User: The target is a DUF4429 domain-containing protein. Where does my minibinder sit on it?

Target: MALFGGKDKEPEVEIFTAEPNERVFEFKKSKTIVRIDDYFIRIARKSNMSNMLLHGLDGEKSILLSAITAYQLKEPGATVGYLQLVYPGSADTKGGVFDAVKDENTVTFVKEDKQAILELKIAIETALKNKVQK

Starting binder: NNGEPFEMTDEDIEAYFAIVKIMRKPEKYARMFVEEKGKEPEEVRQLFREMEKGMYTLDDNEDNPQVLREAMEKLKELLARLLQ

Folding the sequences together gives this model.
Amino acid sequence: MALFGGKDKEPEVEIFTAEPNERVFEFKKSKTIVRIDDYFIRIARKSNMSNMLLHGLDGEKSILLSAITAYQLKEPGATVGYLQLVYPGSADTKGGVFDAVKDENTVTFVKEDKQAILELKIAIETALKNKVQK
Amino acid sequence: NNGEPFEMTDEDIEAYFAIVKIMRKPEKYARMFVEEKGKEPEEVRQLFREMEKGMYTLDDNEDNPQVLREAMEKLKELLARLLQ
């Protein structure tokens, strides 16, 4: 039963926390953060659009590295490039950039991000190679 | 007939990704613009349709700098109307 002062508030629990030994890749223009540890790749989007309605993360998608079967990489053409993860149950991209970047499994990048996307690609491939060797 | 090459400015990139964010969850953002910004539902639907069309125009015209520039300027205008 609550006493004077009402029910005590529980401490706020953080649910977006770093994992040991994770690698973090930030894509500032697309407001996307990718984290990779031994078991998961996680894609998070920052919710703030300019400075008005949205703050923090819009959520985070975690995908088991063991579930990933492929990835599609496209360099920036006229607009943006992307890296799209493929796993059982993911939607196939029909073909255009806009269809790909709307997909929640897609990391979108600009020309300034090419080094970061290369390092992300290598990290994904390393994780995939380790599974095959097992 | 080569014209000037199309290159996205920082303003173009910011608008592009704002539109992408909206269009990843169009029902969520349509509701927010109506309920939080007081926009008319039909106006939001029309703006979303026009933005979607503009994004596909960018995809379909990668080798046409004039069309790309015009589409990008229209997209920025549509986004500004939506965000007011």

Advisor: It covers a largely nonpolar patch of target residues, including Ala78, Thr79, Val80, Phe98 and Val101, bordered by the positive Lys29, Arg45 and Lys102. All structures and outcomes here are computed predictions, unconfirmed by experiment. Edited positions belong to the binder, and the residues they touch belong to the target.

User: What do F17L, K37G and E52D do?

Advisor: Phe17 touches Lys29, Ser30, Val80, Thr108 and Val110, Glu52 pairs with Lys102, and Lys37 has no lasting contact. Predicted affinity rises, making this candidate the running best. Leu17 keeps only Lys29 and Ser30, and Asp52 hardly reaches the target, so the contacts don't explain the gain.

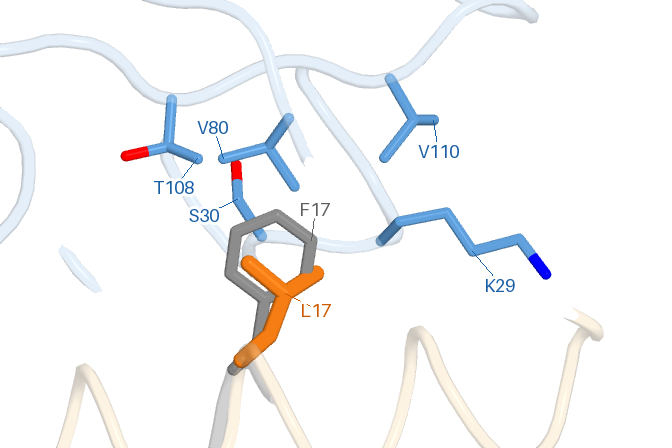
F17L beside target Lys29, Ser30 and Val110, with the old side chain gray, the new one orange and the target's residues blue. The close-ups each come from a single predicted structure, whose polar contacts are dashed; only those that persist from model to model count as bonds in the text.

User: And K21H, D52E, M55F and D59P?

Advisor: Lys21 and Asp52 graze the target, Met55 meets Phe98, and Asp59 hydrogen-bonds to the backbone of Val97 and Phe98. Predicted affinity falls sharply. Glu52 regains Lys102, but Pro59 loses the backbone bonds and may distort its helix.

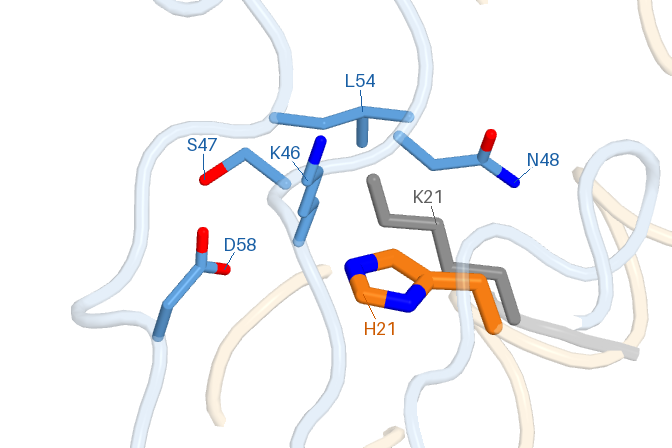
K21H near target Lys46, Ser47 and Asn48.

User: What about F6L, D10E, Y16F and K21H?

Advisor: Phe6 rests on Ala78, Asp10 pairs with Lys29, Tyr16 covers Thr79 and Val80, and Lys21 skims the Lys46 loop. This candidate comes out far behind in the prediction. Phe16 keeps its partners, but the position 6 contact and the salt bridge disappear. Those losses, or the missing tyrosine hydroxyl, could contribute.

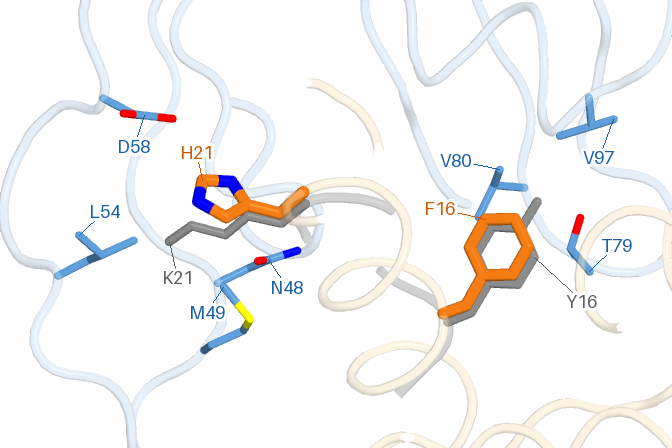
Y16F and K21H with target Met49, Thr79 and Val80.

User: How do Y16R, K25F and D59P fare?

Advisor: Tyr16 lies against Thr79 and Val80, Lys25 brushes Asp58, and Asp59 holds the target backbone. Predicted affinity drops steeply. No reliable binding arrangement emerges, though putting charge on a nonpolar patch and proline in a helix are plausible causes.

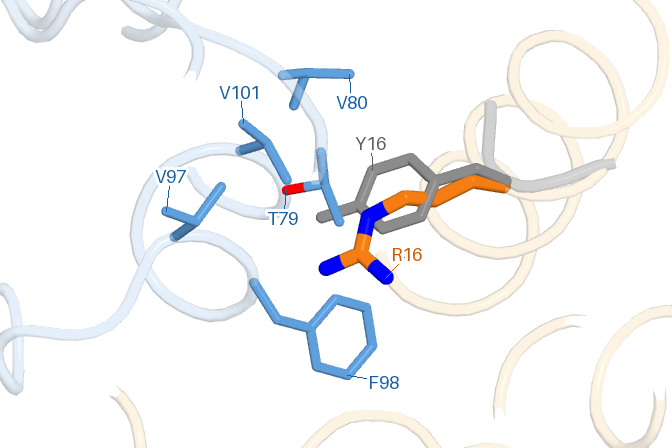
Y16R, overlaid on the earlier design's pose, near target Thr79 and Val80.

User: What happens with Y16D, D59Q and L68Y?

Advisor: Tyr16 and Asp59 have those same partners, and Leu68 touches Ala78. The candidate is predicted to bind more weakly. Gln59 keeps the backbone bonds and Tyr68 adds one to Ala78, but Asp16 scarcely reaches Val80. A short, charged side chain probably replaces the ring poorly.

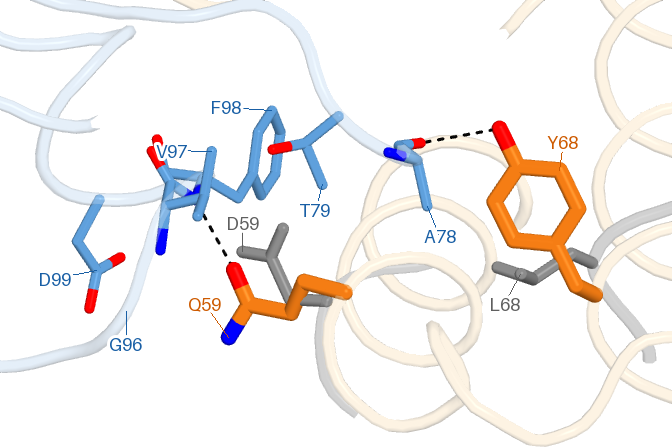
D59Q and L68Y with target Ala78, Val97 and Phe98.

User: And F6M, K25R and Y56Q?

Advisor: Phe6 meets Ala78, Lys25 grazes Asp58, and Tyr56 lies on Phe98 while hydrogen-bonding to Asp99 and Lys102. Predicted affinity falls. Gln56 makes no lasting contact and the other two touch only lightly, suggesting that tyrosine's combination of ring and hydroxyl is missed.

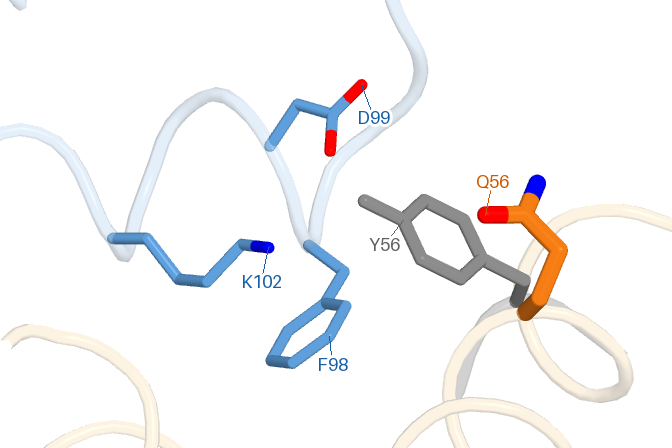
Y56Q beside target Phe98, Asp99 and Lys102.

User: What about I22L, Y29R, D52F and L68M?

Advisor: Ile22 has no stable partner, Tyr29 skims Asp58, Asp52 skims Phe98 and Lys102, and Leu68 meets Ala78. This one comes out behind in the prediction. Arg29 gains a salt bridge to Asp58 and Phe52 settles on Phe98, while Met68 loosens. The contacts offer no clear cause.

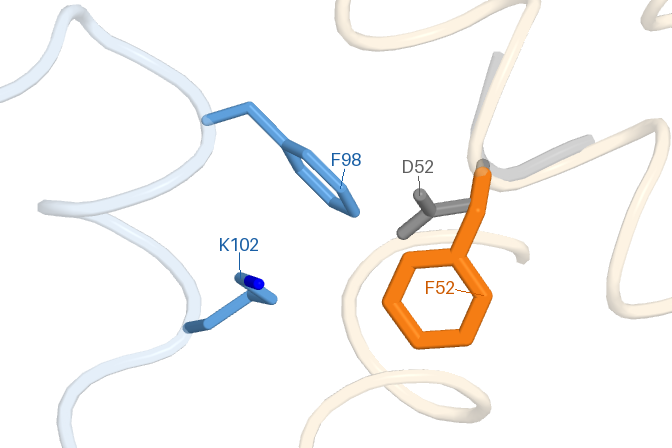
D52F beside target Phe98 and Lys102.

User: How about L17D, Y56V and D59L?

Advisor: Leu17 touches Lys29 and Ser30, while Tyr56 and Asp59 make hydrogen bonds around Phe98. Binding is predicted to weaken. Asp17 pairs with Lys31, but the binder shifts. The side chains of Val56 and Leu59 cannot form those hydrogen bonds, a likely cost.

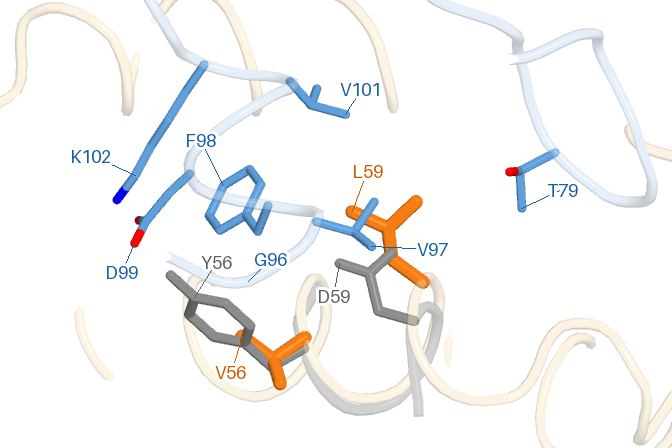
D59L and Y56V with target Val97, Phe98 and Asp99.

User: What do F6W, K21L and D59E do?

Advisor: Phe6 contacts Ala78, Lys21 brushes the Lys46 loop, and Asp59 fits against Gly96 and Val97. Predicted affinity falls. Trp6 retains Ala78 and Leu21 meets Arg45. Glu59 keeps the backbone bonds but no longer nestles against Val97, so its extra length may fit less well.

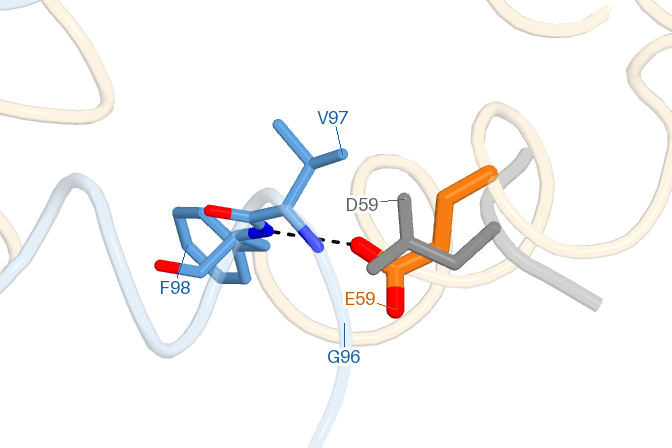
D59E beside target Gly96, Val97 and Phe98.

User: And L17D, M23Y and R24Y?

Advisor: Leu17 touches Lys29 and Ser30, and Met23 touches Phe98 and Lys102. Arg24 bonds to the Val101 backbone but sits against the like-charged Arg45. The candidate is predicted to bind more weakly. Tyr23 keeps its partners, Tyr24 hydrogen-bonds to Arg45, and Asp17 to Asn48. Stripping water from Asp17 may cost more than these bonds return.

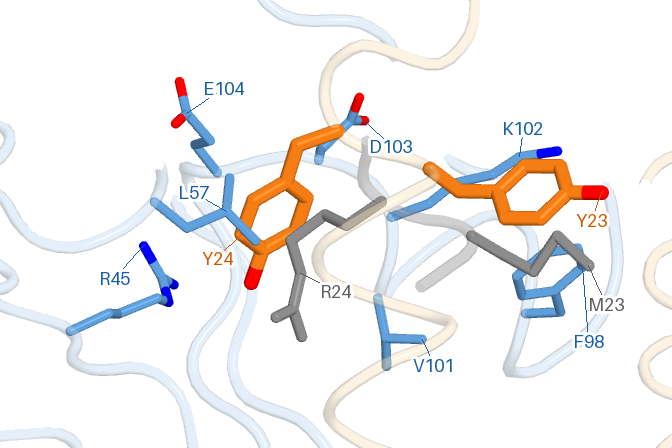
R24Y and M23Y with target Arg45, Phe98 and Lys102.

User: What about V20I, K21M, D52E and D59A?

Advisor: Val20 contacts Phe98 and Val101, Lys21 and Asp52 touch lightly, and Asp59 bonds to the target backbone. This candidate comes out behind in the prediction. Ile20 keeps only Val101, Met21 finds Met49 and Glu52 pairs with Lys102. Ala59 loses the backbone bonds, perhaps outweighing those additions.

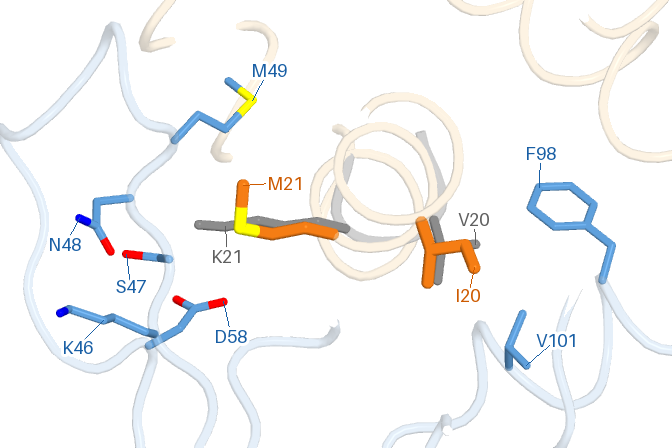
K21M and V20I with target Met49, Phe98 and Val101.

User: How do Y16L, L17F, M23F and K25R fare?

Advisor: Tyr16 covers Thr79 and Val80, Leu17 meets Lys29 and Ser30, Met23 meets Phe98 and Lys102, and Lys25 grazes Asp58. Predicted affinity falls a long way. Phe17 regains its broad contacts, but Leu16 loses Thr79 and binder Val20 loses Phe98. The ring at position 16 may matter, though no edit is isolated.

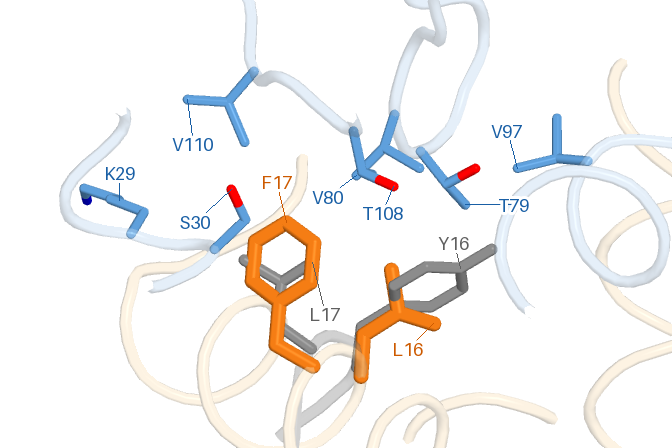
L17F and Y16L with target Lys29, Thr79 and Val80.

User: And I13L, K28V, Y29G and E62M?

Advisor: Ile13 touches Val110, Lys28 pairs with Asp58, Tyr29 brushes it, and Glu62 meets Ala78. Predicted affinity is about unchanged, so the running best stays. Positions 28 and 29 let go, while Leu13 adds Lys29, Met62 adds Thr79 and binder Lys25 pairs with Glu104. The lost contacts seem either dispensable or offset.

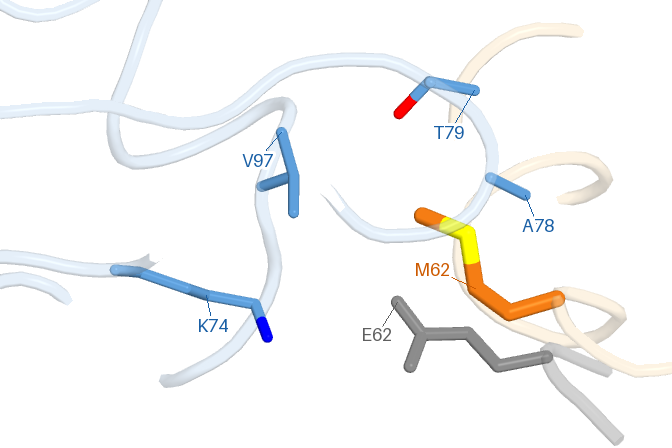
E62M beside target Ala78 and Thr79.

User: What happens with Y16L, R24A and L58I?

Advisor: Tyr16 and Leu58 both lean on Thr79, while Arg24 reaches Arg45, Val101 and Lys102. The candidate is predicted to bind far more weakly. Leu16 keeps only Val80, Ala24 only Lys102, and Ile58 hardly meets Thr79. Thinner packing around that threonine is a plausible cause.

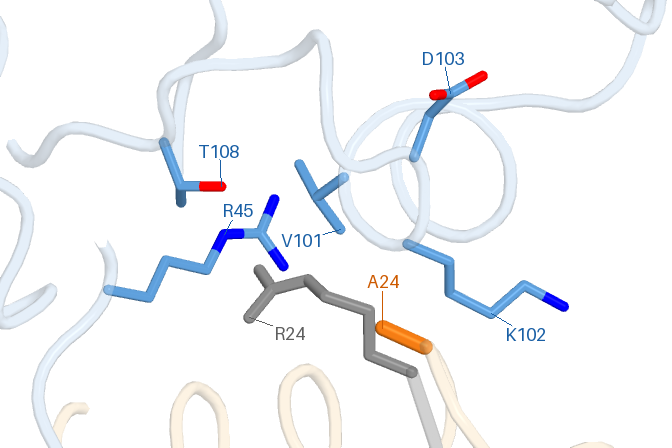
R24A beside target Arg45, Val101 and Lys102.

User: How about N2P, V20A, K25H and L68M?

Advisor: Asn2 has no stable partner, Val20 touches Phe98 and Val101, Lys25 skims Asp58, and Leu68 meets Ala78. The prediction comes out roughly level, and the edits are not kept. Ala20 retains Val101, His25 bonds to Glu104 and Met68 loosens. A smaller residue at position 20 appears tolerable.

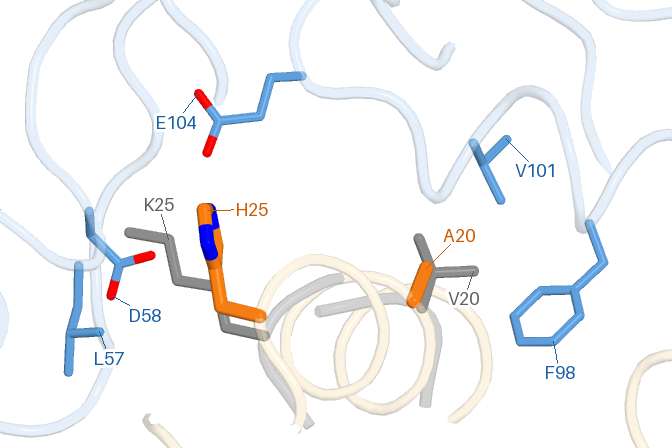
V20A and K25H with target Phe98, Val101 and Glu104.

User: And F6M, M8V, R24S and L68M?

Advisor: Phe6 and Leu68 touch Ala78, Met8 touches Thr79, and Arg24 spans Arg45, Val101 and Lys102. Predicted affinity falls. Met68 holds Ala78, but Met6 disengages, Ser24 keeps only Lys102, and both Val8 and binder Leu58 leave Thr79. Lost packing again seems the likely reason.

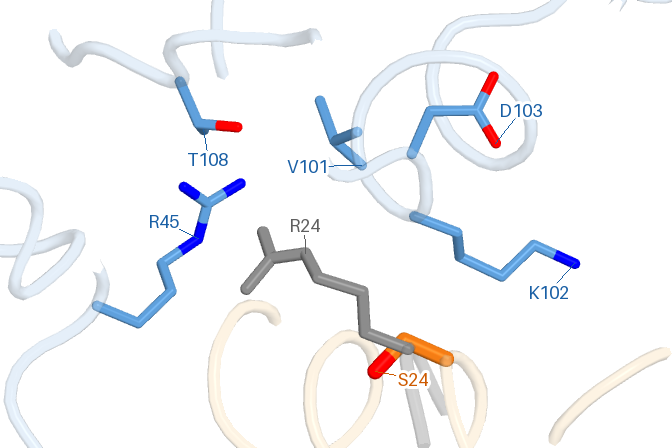
R24S beside target Arg45, Val101 and Lys102.

User: What about I13E, V20A, R24I and L68M?

Advisor: Ile13 touches Val110, Val20 touches Phe98 and Val101, Arg24 lies against Arg45, and Leu68 meets Ala78. This candidate is predicted to bind more tightly and becomes the running best. Glu13 keeps Val110 and adds a salt bridge to Lys29, while Ile24 rests against Arg45, Lys102 and Glu104.

V20A and L68M already appeared in a level candidate, which hints at the other two edits. Isoleucine may relieve charge repulsion while filling the space well. Removing the charge is no guarantee, since candidates with tyrosine, alanine or serine there fall behind.

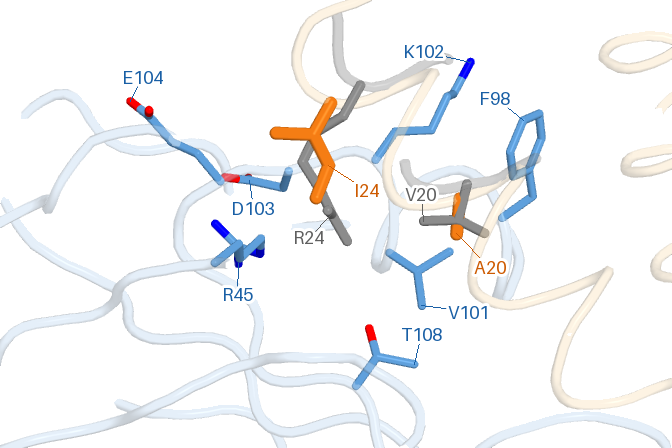
R24I and V20A with target Arg45, Val101, Lys102 and Glu104.

User: What do F6I, L17F, A20G and F33R do?

Advisor: Phe6 now grazes Ala78, Leu17 meets Lys29, Ser30 and Thr108, Ala20 touches Val101, and Phe33 rests on Met52. Predicted affinity falls. Phe17 spreads further, but Gly20 nearly loses Val101 and Arg33 leaves Met52. The lost nonpolar contacts, or glycine loosening the helix, may be responsible.

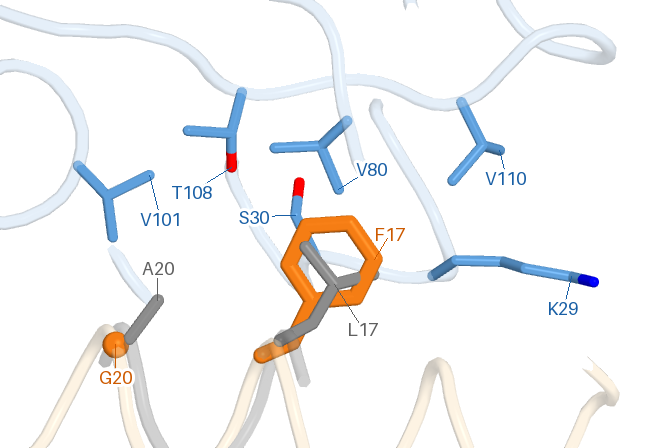
L17F and A20G with target Lys29, Val101 and Val110.

User: Which design is best overall?

Advisor: The one carrying I13E, F17L, V20A, R24I, K37G, E52D and L68M. It is predicted to bind far more tightly than the start, with a confidently modelled interface.

Final binder: NNGEPFEMTDEDEEAYLAIAKIMIKPEKYARMFVEEGGKEPEEVRQLFREMDKGMYTLDDNEDNPQVMREAMEKLKELLARLLQ

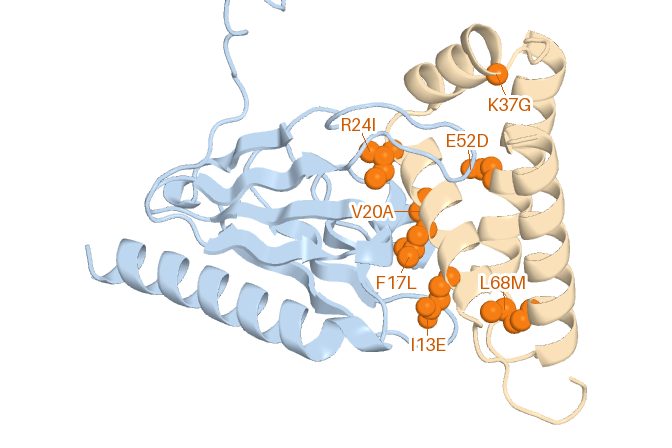
The final complex, with the target pale blue, the binder pale orange and side chains that differ from the start as orange spheres.

User: So what does this target want from a binder?

Advisor: The edits come in groups, so individual preferences are inferences. On the binder's first helix, the predictions favor acidic residues at 10 and 13 facing target Lys29, and tyrosine at 16 over Thr79 and Val80. Nonpolar side chains complete that face: leucine at 17, alanine or valine at 20, methionine at 23, and isoleucine at 24 beside target Arg45.

On the third helix, they favor Met55 and Tyr56 against target Phe98, with the tyrosine also bonding to Asp99 and Lys102. Binder Leu58 covers Thr79, and the short, polar Asp59 bonds to the backbone of Val97 and Phe98.

They disfavor candidates that put proline at 59 or charge at 16 or 17, replace the tyrosine at 16 or 56, or thin the packing around target Thr79. Extra contacts alone do not reliably raise predicted affinity.